Side-chain substitutions in a nanobody designed against bacterial hemerythrin

Target, bacterial hemerythrin: MPLMVWNEKLSVGIAQFDEEHKQLVALVNQLFDAVQAGRSKEALGGILDSLVAYTKSHFTHEEEHFARLGYPDRDAHKAEHDALASQVLEVQRKYHAGATATLSMEVMNFLKNWLIKHIQGTDKKYGPFLKEKGVA

Starting nanobody, numbered sequentially along its chain: DVQLVESGGGLVQAGGSLRLSCAASGFTSDISLLYWGRQAPGKGREWVSGIFYEDGEIYYADSVKGRFTISRDNAKNTLYLQMNNLKPEDTALYYCARQREDRPFDSYWGQGTQVTVSS

In silico complex, binder last:
Amino acid sequence: MPLMVWNEKLSVGIAQFDEEHKQLVALVNQLFDAVQAGRSKEALGGILDSLVAYTKSHFTHEEEHFARLGYPDRDAHKAEHDALASQVLEVQRKYHAGATATLSMEVMNFLKNWLIKHIQGTDKKYGPFLKEKGVA
Amino acid sequence: DVQLVESGGGLVQAGGSLRLSCAASGFTSDISLLYWGRQAPGKGREWVSGIFYEDGEIYYADSVKGRFTISRDNAKNTLYLQMNNLKPEDTALYYCARQREDRPFDSYWGQGTQVTVSS
Repeated sequence: MPLMVWNEKLSVGIAQFDEEHKQLVALVNQLFDAVQAGRSKEALGGILDSLVAYTKSHFTHEEEHFARLGYPDRDAHKAEHDALASQVLEVQRKYHAGATATLSMEVMNFLKNWLIKHIQGTDKKYGPFLKEKGVA
Repeated sequence: DVQLVESGGGLVQAGGSLRLSCAASGFTSDISLLYWGRQAPGKGREWVSGIFYEDGEIYYADSVKGRFTISRDNAKNTLYLQMNNLKPEDTALYYCARQREDRPFDSYWGQGTQVTVSS
């Protein structure tokens, strides 16, 4: 069973960002599958690096839309992005420094909750606004 | 804070069974994840099985699927690991752990209980 299952509750109503969110879900699931399989530190590190890179790209892409279109909550949303990015960068740093030999269940639980709470709590708020501005 | 005490380890022949227990005391209300891990001699810590508290989903490492069963008794604040068809490669120090919500990279964990599987 995958760690995260995509469902309509995760949709923000914007096709482009739904696809990006699905990719984030897929990367978290890929990482968890590798943990369950007991794959090497190098393999886990590669997937983690991809997750971090995609997260940064995705957050930037959302923030660019917010700035261009004048999303009222853009500053609060960016502050949440910065905090979330800092947390996942800490996971990446600790992993490569050898502080943990593998990715733990607490890291995987963190990544799952981190993504779900952000999408369902914060990202969902921008859906109606972006639709009104013509973003599909 | 929380204190976790594992028990039920021991020496067992291959193919045998053991049931591990993890009793929690000093419990706080911040429950997010409960799990079992293990560390074999000369190796890093390995995840075994966990219960994700928010949705209650249970997961197993591929190496133990079909042989190990995790369960909990909320009334007793106790986590269990039923281990069947044990193999020599299951030999390890087994520990339970609980994730803190405010420290996602740290967990409370116990001292562990030794499981030794002879061939």

Every structure and effect described here rests on a computational prediction of the interface, not on measurement.

The first candidate carried D55Q, Y59I and S107K, and predicted binding was reduced relative to the starting nanobody, which remained the parent sequence. In the parent, D55 formed a salt bridge with target K112, Y59 lay against target L3 and F32, and S107 hydrogen-bonded to target E106. The candidate could not be placed reliably, so any of these contacts may have mattered.

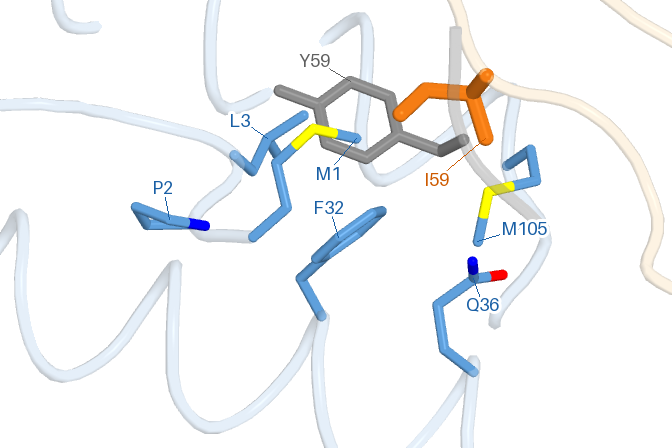
Y59I near target L3 and F32, with the old side chain gray, the new one orange and target residues blue. These views use one predicted model apiece and draw its polar contacts as dashes; some don't hold up in repeat predictions, and the text doesn't count them.

S32N, L33F, Y35F and Q99I together improved predicted binding and were carried forward. In CDR3, isoleucine exchanged glutamine's hydrogen bonds to target E106 and N109 for packing against target M105 and E106. In CDR1, F33 kept leucine's contact with target M105, while positions 32 and 35 lost their hydrogen bonds. Nonpolar contact around the methionine may have compensated, but the contacts do not clearly explain the gain.

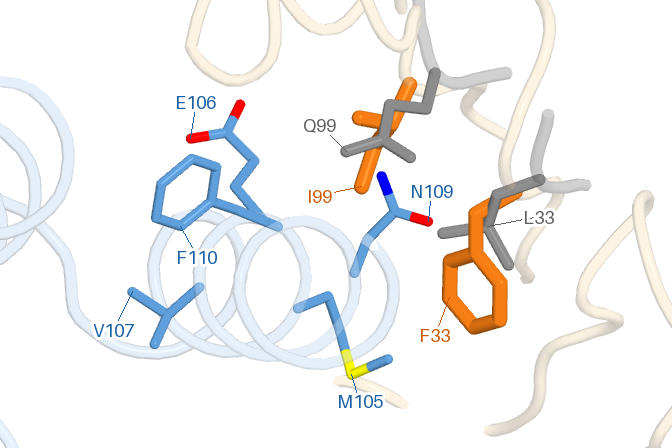
Q99I and L33F beside target M105, E106 and N109.

With F33S, E57D, I99W and F105N, predicted binding was greatly reduced. The parent's F33 and I99 had covered target M105, and its F105 had rested on target V91, K94 and L103. No dependable arrangement emerged for the candidate. Replacing two aromatic rings with small polar groups probably removed useful packing, and tryptophan may have crowded position 99.

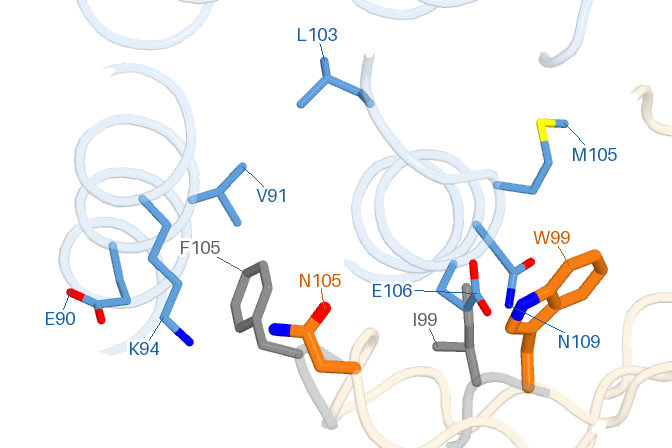
F105N and I99W with target V91, K94, M105 and E106.

The combination of N32T, F35Y and Y59M improved predicted binding and became the parent sequence. T32 hydrogen-bonded to target N109, which asparagine had only grazed, and the restored Y35 just reached target E106. M59 kept the contact with target F32 but not L3, while the binder's F105 gained packing against target F110. The new hydrogen bond and aromatic contact are both plausible contributors.

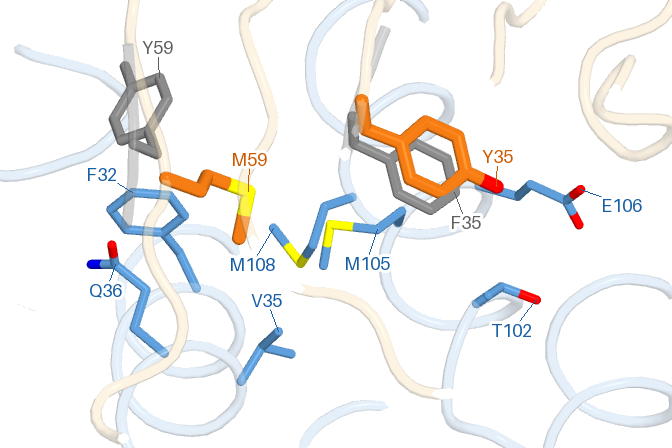
Y59M and F35Y near target F32, M105 and E106.

Predicted binding was reduced by F33N, I99V, P104I and F105L. The nanobody shifted, letting I104 spread across target Q87, V91, V107, F110 and L111, where proline had met only F110. However, N33 traded packing on target M105 and N109 for a hydrogen bond to N113, and the binder's T32 and S107 lost their hydrogen bonds. Broader CDR3 contact apparently did not repay these losses.

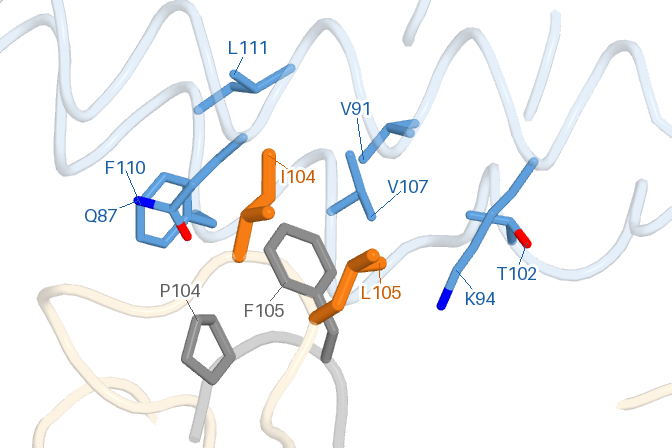
F105L and P104I among target Q87, V91, V107 and F110.

A candidate bearing T32N, F33L and D106N also showed reduced predicted binding. L33 met target M105 and N109 as phenylalanine had, and binder residue 106 stayed at the fringe of target E106. The clearest difference was that N32 lacked threonine's hydrogen bond to target N109, a possible cause, although D106N also removed a charge.

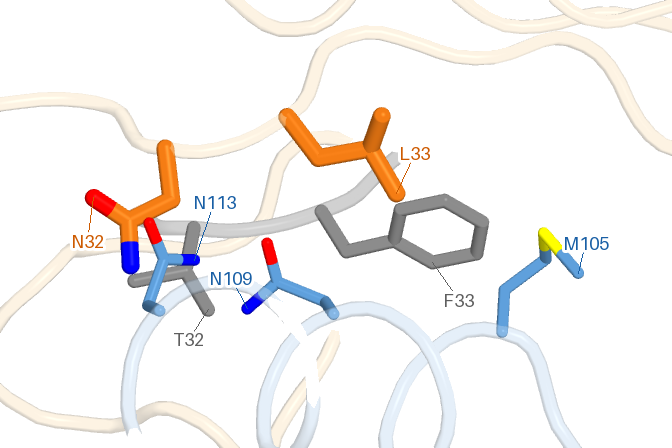
F33L and T32N beside target M105, N109 and N113.

F52D, E57S, I99Q and F105Y sharply reduced predicted binding. In CDR2, F52 had lain against target L3, N109 and K112. Aspartate instead formed a salt bridge with K112 and hydrogen bonds to N109 and N113, and the binder's S57 and Q99 added hydrogen bonds too. Yet the nanobody shifted, separating its M59 from target F32 and its W47 from target Q36. Polar groups must shed water to pair, which may be why they did not offset the lost packing.

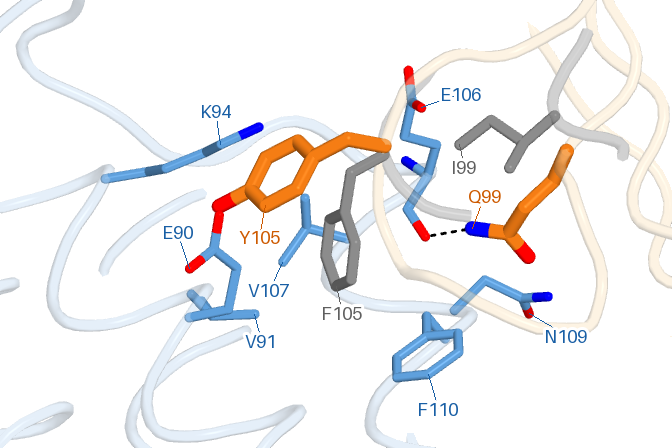
F105Y and I99Q with target V91, K94, E106 and F110.

When F52M, M59Y and D106N were combined, predicted binding was greatly reduced. M52 retained contact with target N109 and K112 but lost L3. Y59 packed against target M1, L3 and F32 and hydrogen-bonded to the L3 backbone and K112, while the binder's N106 remained peripheral. These mostly favorable-looking contacts do not account for so large a decline.

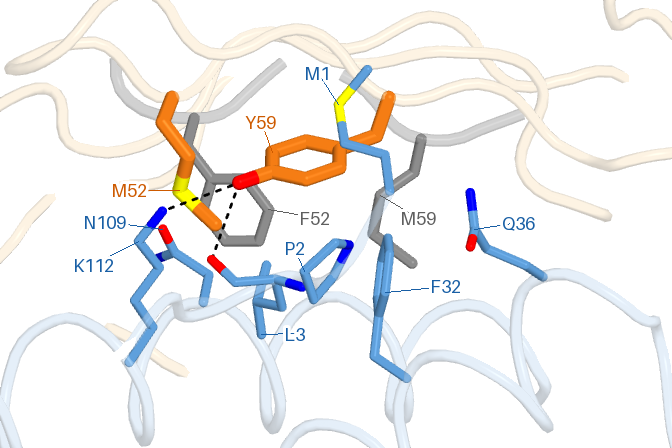
M59Y and F52M near target L3, F32, N109 and K112.

F33L, I99Y and D106W brought a large reduction in predicted binding. The parent's I99 sat against target E106 and N109, with its F33 on the same helix and its D106 at the edge. The candidate had no convincing placement, perhaps because two large aromatic side chains could not be accommodated so close to the helix.

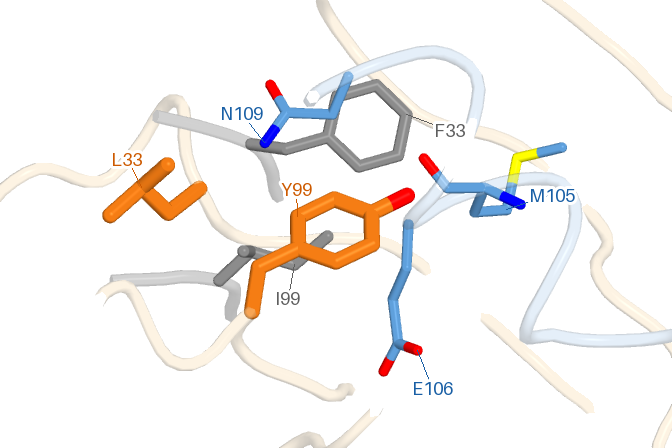
I99Y and F33L, overlaid on the parent's pose, beside target M105, E106 and N109.

The candidate with Y35D, I99G, F105E and S107T likewise had much reduced predicted binding, and its position on the target was uncertain. The parent's F105 had occupied a nonpolar patch formed by target V91, V107 and F110, an unlikely home for glutamate. Glycine removed the side chain at binder position 99, and D35 would have put a negative charge near target E106.

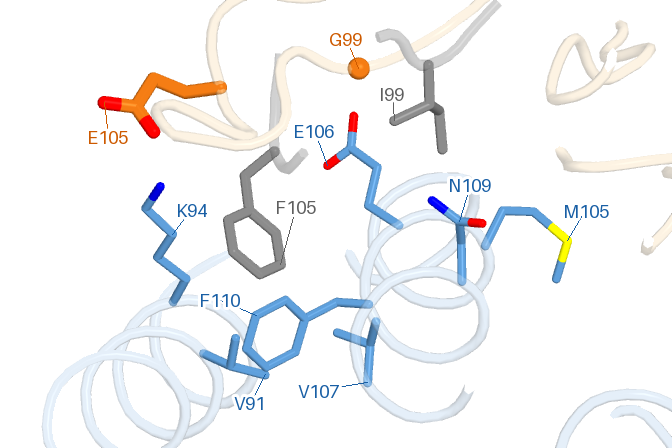
F105E and I99G, overlaid on the parent's pose, with target V91, E106, V107 and F110.

Introducing F33T, F52T and E101Y strongly reduced predicted binding. The two phenylalanines had between them covered target L3, M105, N109 and K112, and the binder's E101 had paired with target K117. No reliable complex was obtained. The threonines were probably too short to span that surface, and tyrosine could not preserve the salt bridge.

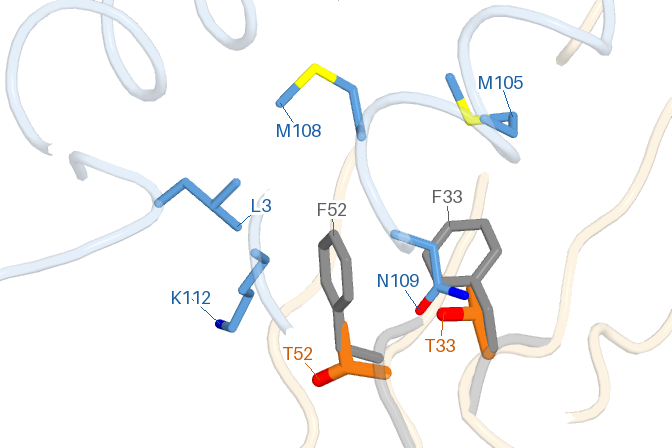
F52T and F33T, overlaid on the parent's pose, near target L3, M105 and N109.

For F52W, D55L, E57G and S107K, predicted binding was again greatly reduced, with no well-defined binding geometry. The substitutions removed two acidic groups near target K112, including its salt-bridge partner D55, and the serine that bonded to target E106. Poorer polar complementarity is a reasonable explanation, though tryptophan's bulk may also have contributed.

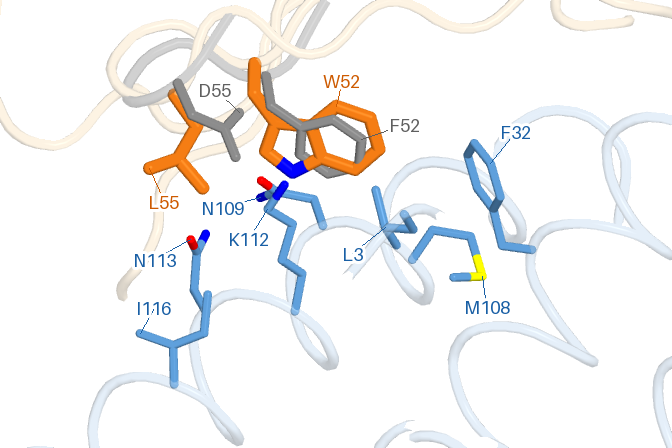
F52W and D55L, overlaid on the parent's pose, with target L3, N109 and K112.

Y35S, E57W, I58N and P104W reduced predicted binding by a wide margin. The nanobody adopted a different pose, in which W104 met target K94 rather than proline's partner F110, and W57 lay on target I116 and K117. Its S35 and N58 made no persistent contact. The tryptophans may have been too large for the original arrangement.

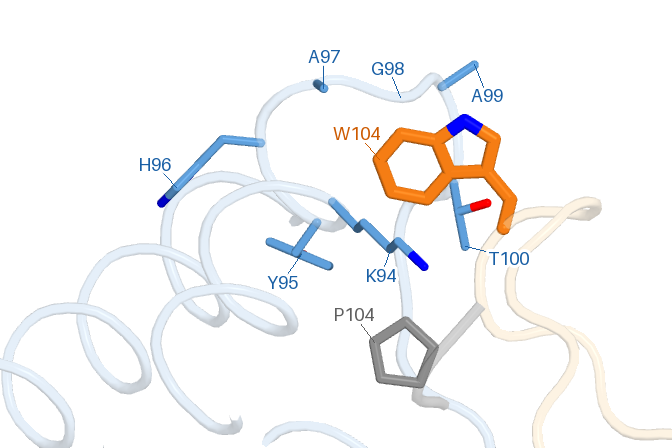
P104W near target K94 and Y95, with the parent overlaid on the new pose.

A large reduction in predicted binding followed F33L, F52N and M59Y. L33 preserved the contacts with target M105 and N109, and Y59 added packing on target L3 and a hydrogen bond to K112. N52, however, replaced phenylalanine's packing with hydrogen bonds to target N109 and N113. Together with the aspartate candidate, this suggested that binder position 52 is better kept nonpolar.

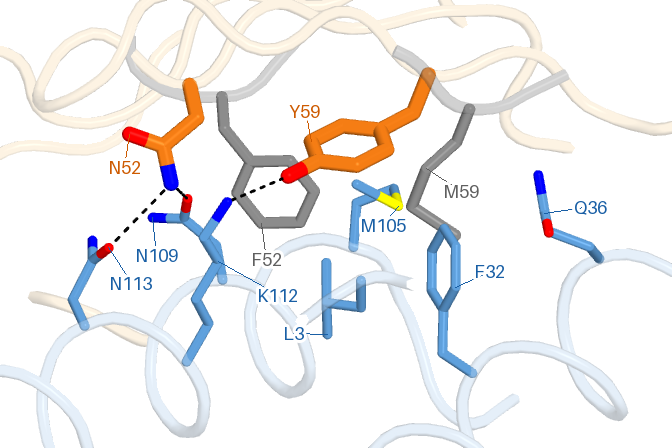
M59Y and F52N beside target L3, F32, N109 and N113.

With F33L, F52M, M59Y and I99T, predicted binding was improved, and this candidate became the parent sequence. M52 lay against target L3, M108 and N109, while Y59 packed on target L3 and F32 and hydrogen-bonded to the L3 backbone and K112. T99 only brushed target E106, but the binder's L33 and Y35 now packed against that glutamate, with Y35 also donating a hydrogen bond. The smaller threonine may have made room for them. F52M and M59Y had fared poorly alongside D106N, so their value appeared to depend on the accompanying substitutions.

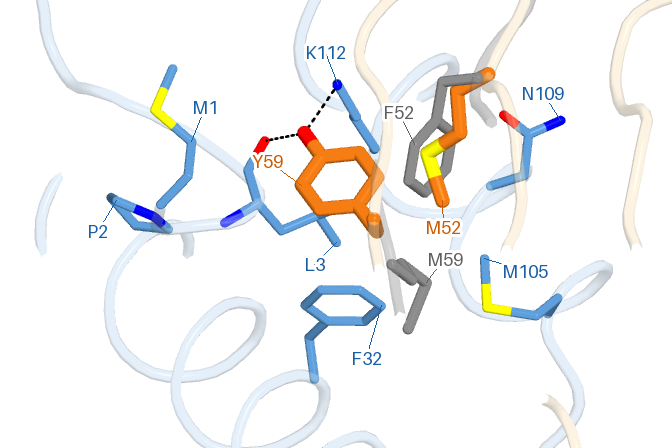
M59Y and F52M among target L3, F32, M105, N109 and K112.

M52L, E57I and F105Y greatly reduced predicted binding relative to this new parent. There, M52 had contacted target L3, M108 and N109, E57 had touched target M1, and F105 had rested on target V107 and F110. The candidate could not be positioned with confidence. Branched leucine may have fitted less well than flexible methionine, and tyrosine's hydroxyl may have been ill suited to the nonpolar patch.

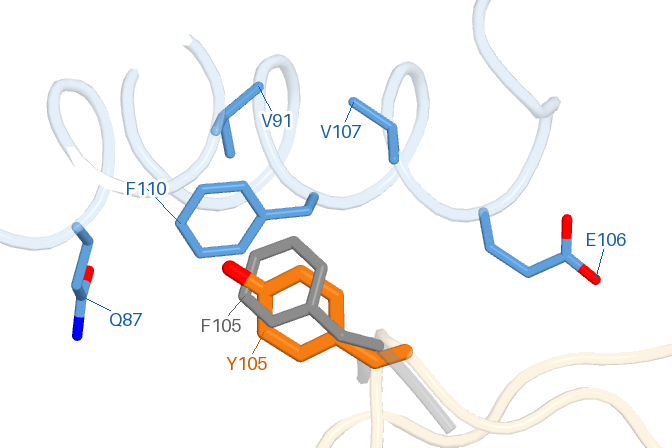
F105Y near target V91, V107 and F110.

Predicted binding was also much reduced with T32S, M52I, I58R and P104V, and no trustworthy pose resulted. The parent's T32 had hydrogen-bonded to target N109 and N113 and its P104 had lain on target F110, whereas its I58 had no stable partner on the target. Branching at position 52 or the loss of proline's restraint on CDR3 could have disturbed the fit.

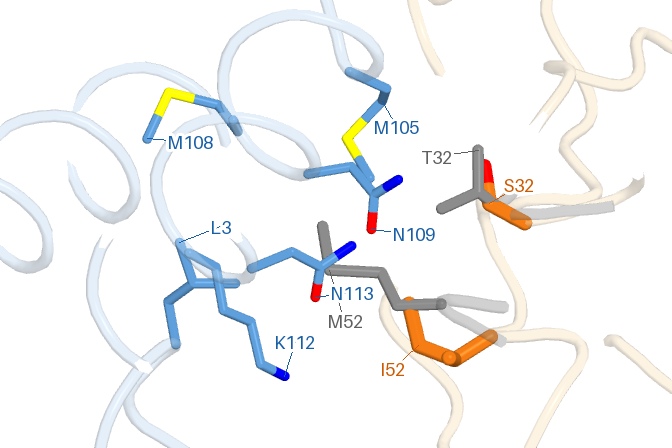
M52I and T32S, overlaid on the parent's pose, with target L3, M108, N109 and N113.

T32S, T99Q and P104V produced a steep reduction in predicted binding, again without a settled placement. Glutamine returned a longer side chain to the space beside target E106. This candidate shared T32S and P104V with the preceding one, which pointed toward the contacts with target N109, N113 and F110 without distinguishing among them.

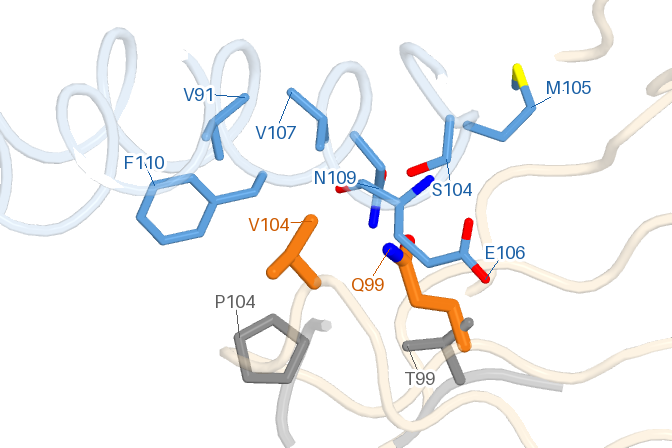
P104V and T99Q, overlaid on the parent's pose, near target E106, N109 and F110.

The best design overall was the candidate formed by F33L, F52M, M59Y and I99T. It differed from the starting nanobody only by S32T, F52M and Q99T, yet its predicted binding was greatly improved and its interface was modelled with confidence.

Its sequence was: DVQLVESGGGLVQAGGSLRLSCAASGFTSDITLLYWGRQAPGKGREWVSGIMYEDGEIYYADSVKGRFTISRDNAKNTLYLQMNNLKPEDTALYYCARTREDRPFDSYWGQGTQVTVSS

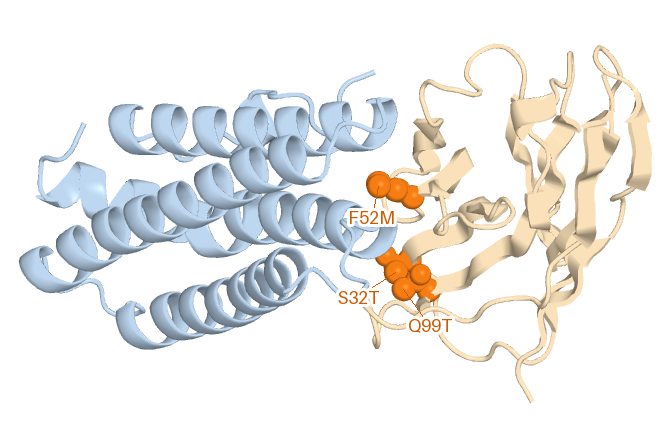
The final complex, with the target pale blue, the nanobody pale orange and side chains that differ from the start as orange spheres.

The predictions favor a binder that covers the target helix from M105 to K117 with closely fitted nonpolar side chains and pairs its polar groups around them. On the binder, this means leucine or phenylalanine at 33 against target M105, methionine or phenylalanine at 52 near target L3 and N109, and P104 and F105 over the patch around target F110. Binder position 59 suits tyrosine or methionine against target F32, with tyrosine adding hydrogen bonds. Position 99 suits threonine or isoleucine beside target E106.

The favored polar pairings join binder T32 to target N109 and N113, binder Y35 and S107 to target E106, binder D55 to target K112, and binder E54 and E101 to target K117. Framework residues W47, Y60 and D62, which were never varied, hold the target's F32 to A37 segment.

The predictions disfavor small polar residues at binder positions 33 and 52, aromatic bulk at 99, replacement of P104, F105 or D106, and removal of the acidic residues facing the target's lysines. Because the substitutions always came in groups, each preference is an inference. Across the series, added hydrogen bonds alone were a poor guide to predicted binding, especially when they came at the expense of nonpolar packing.